# An antibody against a 2Fe-2S ferredoxin, edit by edit

The target is a putative 2Fe-2S ferredoxin from Sphingomonadales: MPKVTYRPVNGDAITVDAFPDMTLMEIALCNDIPGIVGLCGGICSCATCHVYIDDAWVARLPQPTGEERDMVDGLDNARPTSRLGCQVTVTDALDGLVVEVAEEA

The starting binder is an antibody Fv: VH: EVQLLESGGGLVQPGGSLRLSCAASGFTFIRYPMAWVRQAPGKGLEWVSRIMLNPNIKHYADSVKGRFTISRDNSKNTLYLQMNSLRAEDTAVYYCAGGGPRRLLGGSSIFLPSYSHWGQGTLVTVSS VL: DIQMTQSPSSLSASVGDRVTITCRASQSIYSNLAWYQQKPGKAPKLLIYKASYLQTGVPSRFSGSGSGTEFSLTISGLQPDDFATYYCQQSYDTKYTFGQGTKVEIK

Predicted complex (target, then binder):
Amino acid sequence: MPKVTYRPVNGDAITVDAFPDMTLMEIALCNDIPGIVGLCGGICSCATCHVYIDDAWVARLPQPTGEERDMVDGLDNARPTSRLGCQVTVTDALDGLVVEVAEEA
Amino acid sequence: EVQLLESGGGLVQPGGSLRLSCAASGFTFIRYPMAWVRQAPGKGLEWVSRIMLNPNIKHYADSVKGRFTISRDNSKNTLYLQMNSLRAEDTAVYYCAGGGPRRLLGGSSIFLPSYSHWGQGTLVTVSS
Amino acid sequence: DIQMTQSPSSLSASVGDRVTITCRASQSIYSNLAWYQQKPGKAPKLLIYKASYLQTGVPSRFSGSGSGTEFSLTISGLQPDDFATYYCQQSYDTKYTFGQGTKVEIK
């Protein structure tokens, strides 16, 4: 099973097992990762699952869709590495993925 | 067929200990958070504790924190509740609960934090 | 802790009636609310999740609504099988508190 490490705003990094069909948001909700709430349920209409992809991993992820990019671009704390966790599905190729949980803007 | 089967309940004196077990079958246990919920005789439901996919991520009701320990053994598909320093007010039927609906929203599968699977419960009686 | 307050505490109704049970949260829980049915001597059964979504196998006469702090469960066309106690539960914070329950009795 791929492993994902979340770095919350406050507290220690949390490494959890994921199944390859789960999104970063689903994994986080199933493990109570601080700062990931998922208010819209993953339909890309809110930003409560905002994360920053670790630099070592950015190039390995599929590019965000225009809808995701537009949502992220509207956030005050957006970075070039920003993704919405509901739009990133973890695969075996992403074993060891590290993300930083964004502070809610 | 999904089954959750609790065991380990019984009569115990105040200050005593019990360990409850919940054997799970018919679903992929390791993919779901699990919980204990109790119900005192003639009373409503009270959430006791929950444990996430990472077994080190746990939460407790204030009434049991420091006395009860939730754990899971994913290789045996079994949830546990270690209950120490038992009090008369801990007398209840203890339910194992877990799973949750998975809904496709916007092309993504999402786990929703609700309990779709329940055991029949095991009675714990704490009295002199 | 988030307190969940149900009303009424009990009600009497006849087969075919429409009944509505309400649940109030002490702070906003957005849509993080579930409804459960429990019959005497039985485990609870999930009816509604995420405030308004019907669990698989639950009859369509059950519906849920609300968001924020106010929620309701409606049973349209009450059946003999529906006489039970109903609980709401929030899942917004780490402590998944239940309402005190609403008993629906046959008139």

Numbering runs sequentially along each chain. Every structure and binding outcome here is computed, not measured.

In the starting design, the heavy chain makes most of the contact. CDR-H1 lies against target F19 and D21, CDR-H2 covers target C30, N31 and D32, and CDR-H3 reaches from target M25 and E26 to G41 and I43. Light-chain Y30 rests on target L39. Each trial edits the best design so far, called the reference.

## Around target C30 and F19

Does M to V at heavy-chain position 52, with Y to N at light-chain position 30, make binding more or less avid?

Prediction: less avid. In the reference, heavy-chain M52 spans target C30, N31 and D32, and light-chain Y30 covers target L39. The variant has no reliable placement, perhaps because shorter side chains leave these surfaces uncovered.

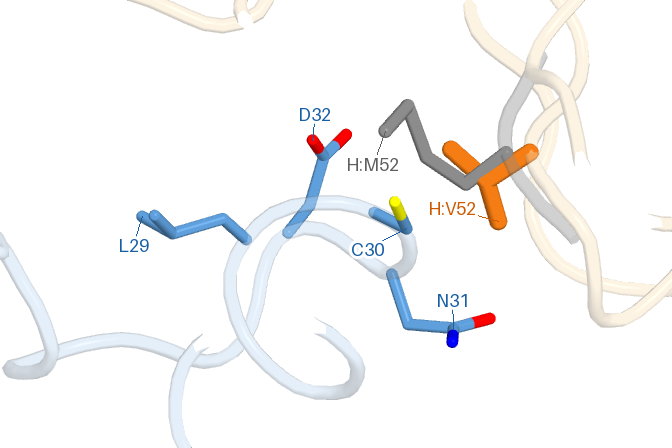
Heavy-chain M to V at position 52 near target C30, N31 and D32, with old side chains gray, new ones orange and target residues blue. In every panel, a dashed line is a polar contact in that particular model; the text goes by what most predictions agree on, which may be fewer bonds.

What follows from heavy-chain I to Y at position 57, S to H at 109 and F to M at 111?

Prediction: binding weakens. I57 normally leans on target N31, S109 grazes target E26 and F111 meets target C30. No clear pose emerges, so crowding by the new rings is only a guess.

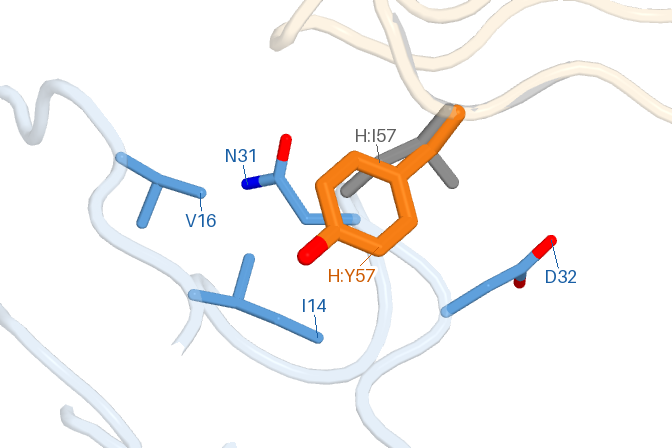
Heavy-chain I to Y at position 57, overlaid on the reference pose near target N31.

With heavy-chain R to G at position 31, G to S at 106 and F to M at 111, does the hold change?

Prediction: yes, it loosens. The pose becomes uncertain. Glycine can replace neither R31's contact with target F19 nor its salt bridge to target D21, though the edits beside target I43 and C30 may also matter.

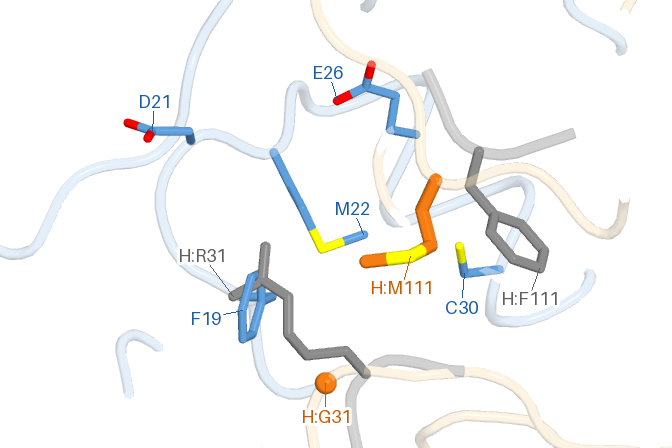
Heavy-chain R to G at position 31 and F to M at 111, with target F19, D21 and C30.

Heavy-chain I to E at position 30 and P to L at 33: good idea or bad?

Prediction: bad; binding drops. I30 lies against target F19 and P33 against target C30. The variant finds no settled position, possibly because glutamate suits an aromatic neighbour poorly or leucine alters the loop.

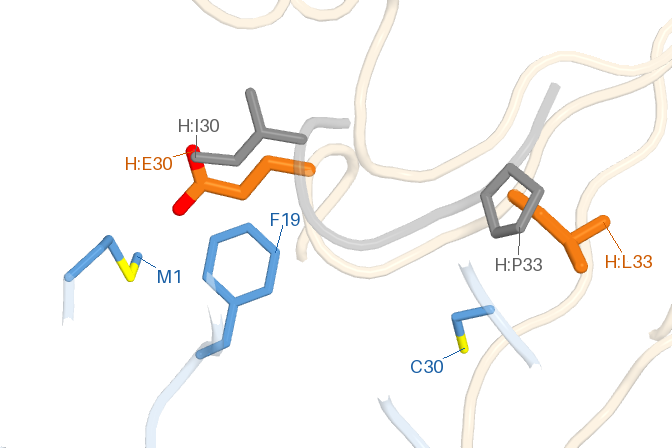
Heavy-chain I to E at position 30 and P to L at 33, near target F19 and C30.

Is binding more or less avid with heavy-chain R to N at position 31, I to L at 57 and S to L at 109?

Prediction: less avid. Asparagine lacks the charge to pair with target D21, while the leucines change the shapes facing target N31 and E26. Without a dependable pose, their effects cannot be separated.

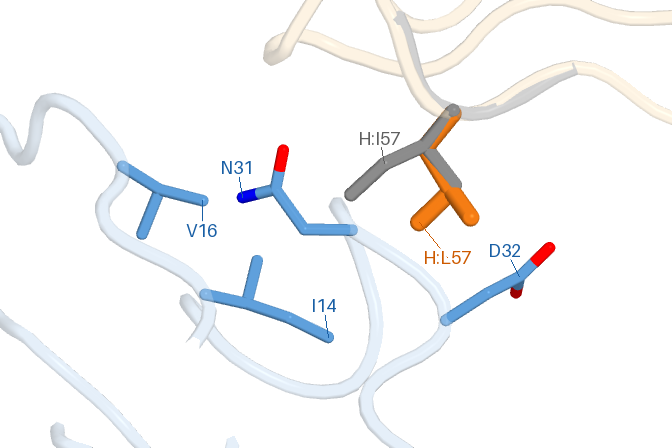
Heavy-chain I to L at position 57, overlaid on the reference pose near target N31.

## From target T15 across to L39

What do heavy-chain I to T at position 57, L to D at 105 and S to G at 109 do to binding?

Prediction: it weakens. The placement is unresolved. Aspartate puts charge where L105 meets target G41 and I43, a plausible cost, and the other edits trim side chains facing target N31 and E26.

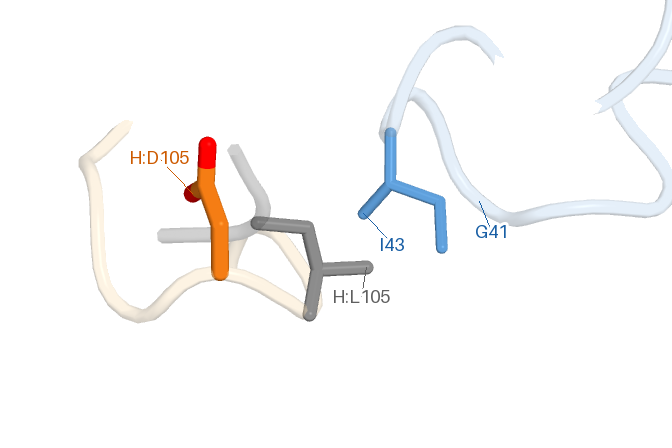
Heavy-chain L to D at position 105, beside target G41 and I43.

Does the hold change with heavy-chain N to E at position 54, plus light-chain S to N at 31 and K to L at 50?

Prediction: yes, it improves, making this the reference. Heavy-chain E54 keeps the backbone hydrogen bond to target N31 but drops the bond to target T15's backbone. Light-chain N31 begins to brush target L39, while L50 gives up lysine's faint contact with target G38 and L39. Heavy-chain R102 loses its salt bridge to target E26, and L105 its packing against target G41. These contacts do not explain the gain.

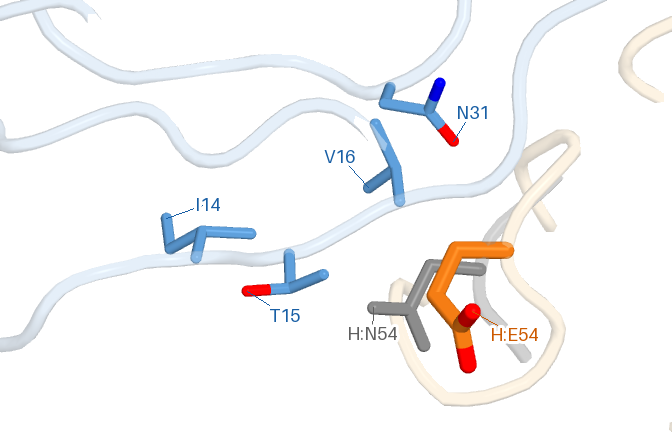
Heavy-chain N to E at position 54, with target T15, V16 and N31.

Heavy-chain R to A at position 50 and S to Y at 109: good move or bad?

Prediction: bad; binding falls. Alanine cannot form R50's salt bridge with target D32, and tyrosine adds bulk where S109 now hydrogen-bonds to target E26. Either could account for the unsettled pose.

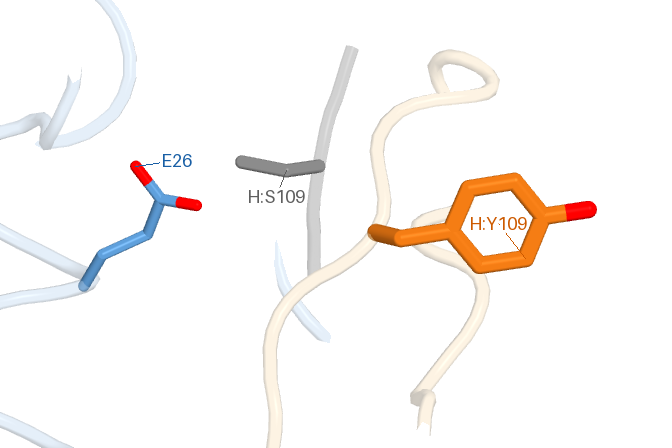
Heavy-chain S to Y at position 109, overlaid on the reference pose beside target E26.

Does heavy-chain R to P at position 31, with R to Y at 50, make binding more or less avid?

Prediction: far less avid. No credible pose remains. Target D21 and D32 both lose their positively charged partners, which probably matters on this acidic surface.

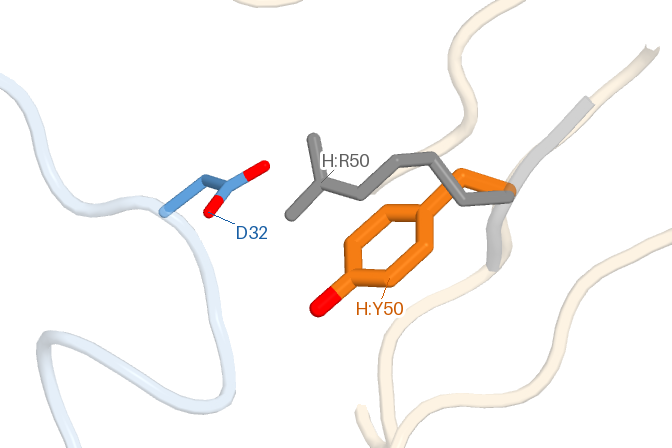
Heavy-chain R to Y at position 50, overlaid on the reference pose beside target D32.

What comes of heavy-chain I to V at position 30, R to Q at 31 and I to V at 110?

Prediction: binding becomes much weaker. The valines shorten side chains touching target F19 and G41, and glutamine removes the charge facing target D21. The placement is unclear, but R31's loss is again a suspect.

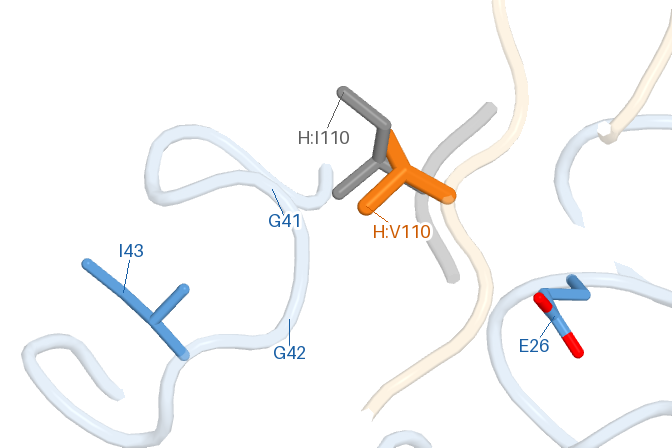
Heavy-chain I to V at position 110, near target E26 and G41.

With light-chain Y to H at position 30 and N to T at 32, does the binder hold on differently?

Prediction: yes, it holds better, and both edits join the reference. H30 rests on target L39 as tyrosine does, and T32 skims it as asparagine does. The similar contacts leave the improvement unexplained.

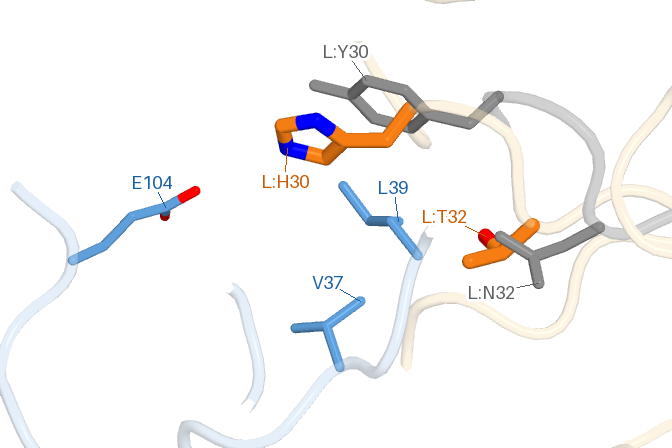
Light-chain Y to H at position 30 and N to T at 32, beside target L39.

Heavy-chain I to V at position 57, with light-chain N to L at 31 and L to Q at 50: helpful or harmful?

Prediction: harmful; binding drops sharply. Light-chain N31 now hydrogen-bonds to target L39's backbone, which leucine's side chain cannot do. The other edits alter contacts with target N31 and G41, and an uncertain pose leaves the cause open.

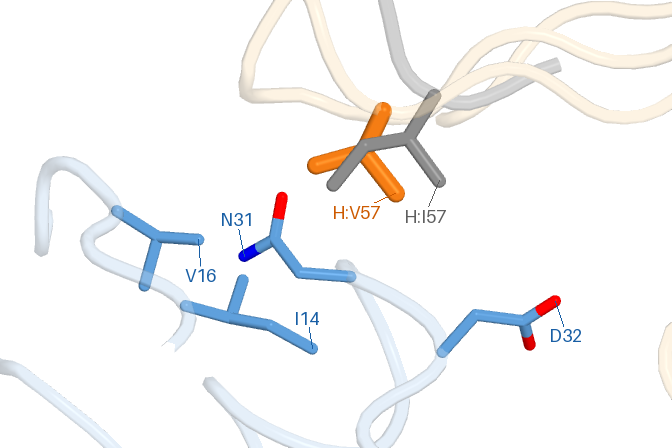
Heavy-chain I to V at position 57, near target V16 and N31.

## CDR-H2, CDR-H3 and the central helix

Is binding more or less avid with heavy-chain M to V at position 52 and E to S at 54, plus light-chain H to Y at 30?

Prediction: far less avid. No stable placement appears. The tyrosine facing target L39 is the starting residue, so suspicion falls mainly on the heavy-chain edits around target N31. Valine may again lack methionine's reach.

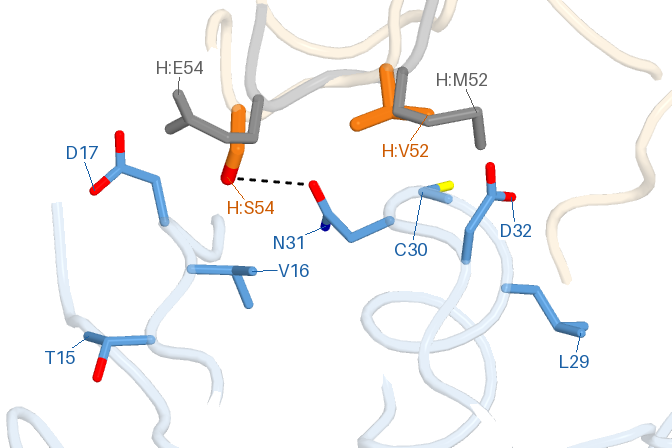
Heavy-chain M to V at position 52 and E to S at 54, near target C30, N31 and D32.

How do heavy-chain E to D at position 54, H to F at 59 and I to H at 110 affect binding?

Prediction: it becomes much weaker. D54 keeps the backbone bond to target N31. H110 trades target G41 for packing and a backbone hydrogen bond with target E26, and heavy-chain L53 gains target M22. F59, however, only presses against target D32, where histidine forms a hydrogen bond. Covering a carboxylate with a nonpolar ring may outweigh the gains.

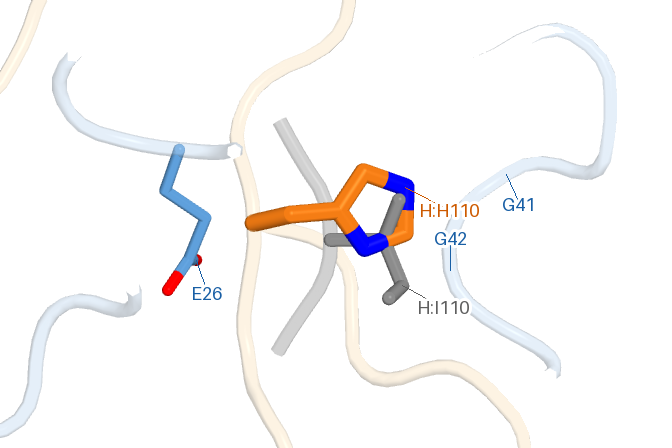
Heavy-chain I to H at position 110, with target E26 and G41.

Do heavy-chain I to P at position 30, S to N at 109 and F to L at 111 change the hold?

Prediction: yes, it tightens, and this becomes the reference. Each edited residue touches less: P30 just grazes target F19, N109 loses the hydrogen bond to target E26, and L111 keeps target C30 but leaves E26 and L29.

The pose shifts, though. Heavy-chain I110 leaves target G41, E54 meets target V16, G106's backbone hydrogen-bonds to target Q87, and S108 bonds to target T23. The gain may come from this reseating.

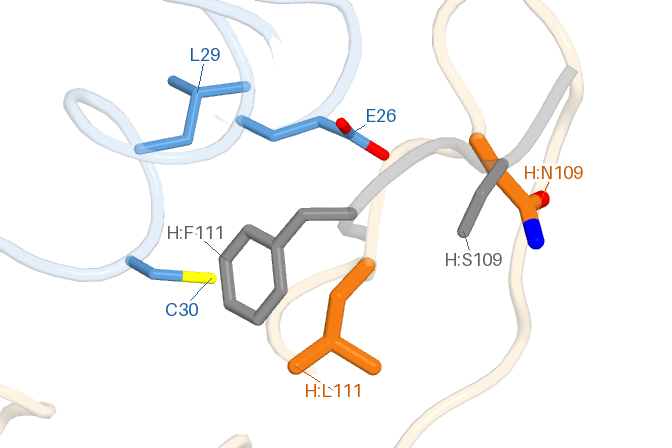
Heavy-chain S to N at position 109 and F to L at 111, with target E26, L29 and C30.

Heavy-chain P to I at position 33, L to F at 105 and G to D at 106: good idea or bad?

Prediction: bad; binding falls steeply. I33 still skims target C30, but F105 loses leucine's light contact with target M25 and C86. D106 lies against target I43 instead of bonding to Q87. As the pose moves, heavy-chain S108 loses its hydrogen bonds to target T23 and C86's backbone, suggesting that this loop's seating matters.

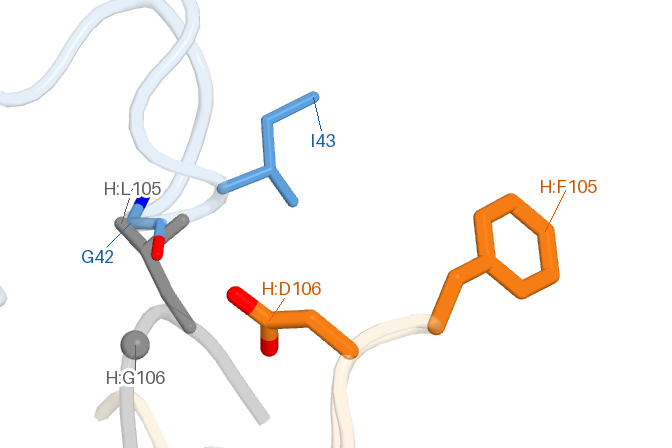
Heavy-chain L to F at position 105 and G to D at 106 near target G42 and I43, with the old binder overlaid on the new pose.

Does heavy-chain R to W at position 50, with G to A at 106, give more or less avid binding?

Prediction: far less avid. The pose cannot be pinned down. Tryptophan removes the charge paired with target D32, and alanine may restrict the backbone shape that lets G106 reach target Q87.

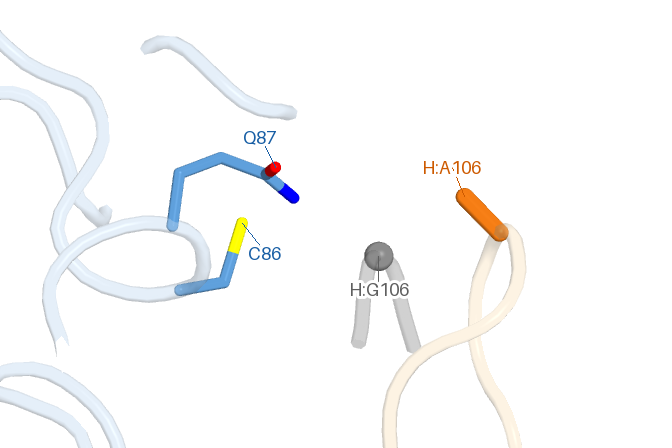
Heavy-chain G to A at position 106, overlaid on the reference pose near target C86 and Q87.

What results from heavy-chain P to W at position 30 and P to L at 113, plus light-chain Y to Q at 92?

Prediction: binding becomes much weaker. All the edited residues gain contact: W30 with target F19, L113 with target L29, and Q92 faintly with target V37 and L39. But the pose shifts, pulling heavy-chain R31 off target F19 and D21, and E54 off target V16. The new packing apparently fails to compensate.

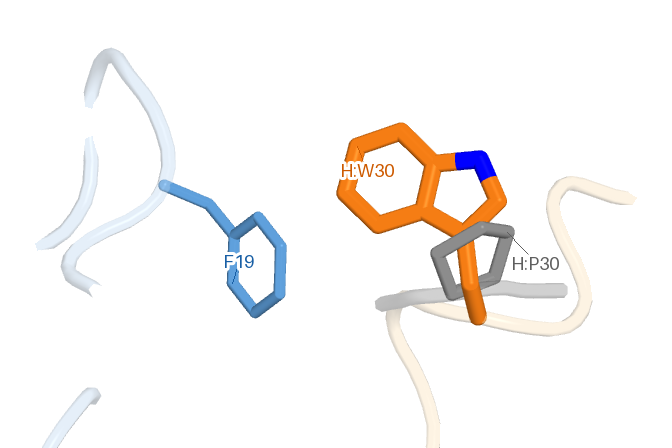
Heavy-chain P to W at position 30, beside target F19.

## The whole interface

The best design is the standing reference: VH: EVQLLESGGGLVQPGGSLRLSCAASGFTFPRYPMAWVRQAPGKGLEWVSRIMLEPNIKHYADSVKGRFTISRDNSKNTLYLQMNSLRAEDTAVYYCAGGGPRRLLGGSNILLPSYSHWGQGTLVTVSS VL: DIQMTQSPSSLSASVGDRVTITCRASQSIHNTLAWYQQKPGKAPKLLIYLASYLQTGVPSRFSGSGSGTEFSLTISGLQPDDFATYYCQQSYDTKYTFGQGTKVEIK

It carries heavy-chain I to P at position 30, N to E at 54, S to N at 109 and F to L at 111. Its light-chain edits are Y to H at position 30, S to N at 31, N to T at 32 and K to L at 50. It is predicted to bind far better than the start, with moderate confidence in the interface.

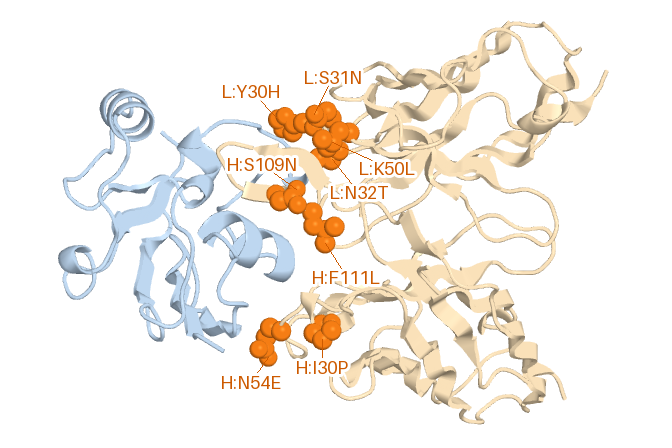
The final complex, with the target pale blue, the binder pale orange and side chains that differ from the start as orange spheres.

## What this target wants

Every trial combines edits, so preferences at single positions are inferences. The predictions favor positive partners for the target's aspartates: heavy-chain R31 at D21 and R50 at D32, supported by a hydrogen bond from H59 to D32.

Around target C30 and N31, they favor nonpolar side chains at heavy-chain M52, L53, I57 and L111, with backbone hydrogen bonds from L53 and E54. In CDR-H3, they favor flexible G106 by target Q87, small polar S108 between target T23 and C86, and hydrophobic I110 against target M25 and L29. Light-chain L50 ends up giving target L39 a nonpolar partner.

The predictions argue against removing either arginine's charge, shortening heavy-chain M52, replacing heavy-chain I57 or G106, or adding contacts that unseat the existing salt bridges and hydrogen bonds.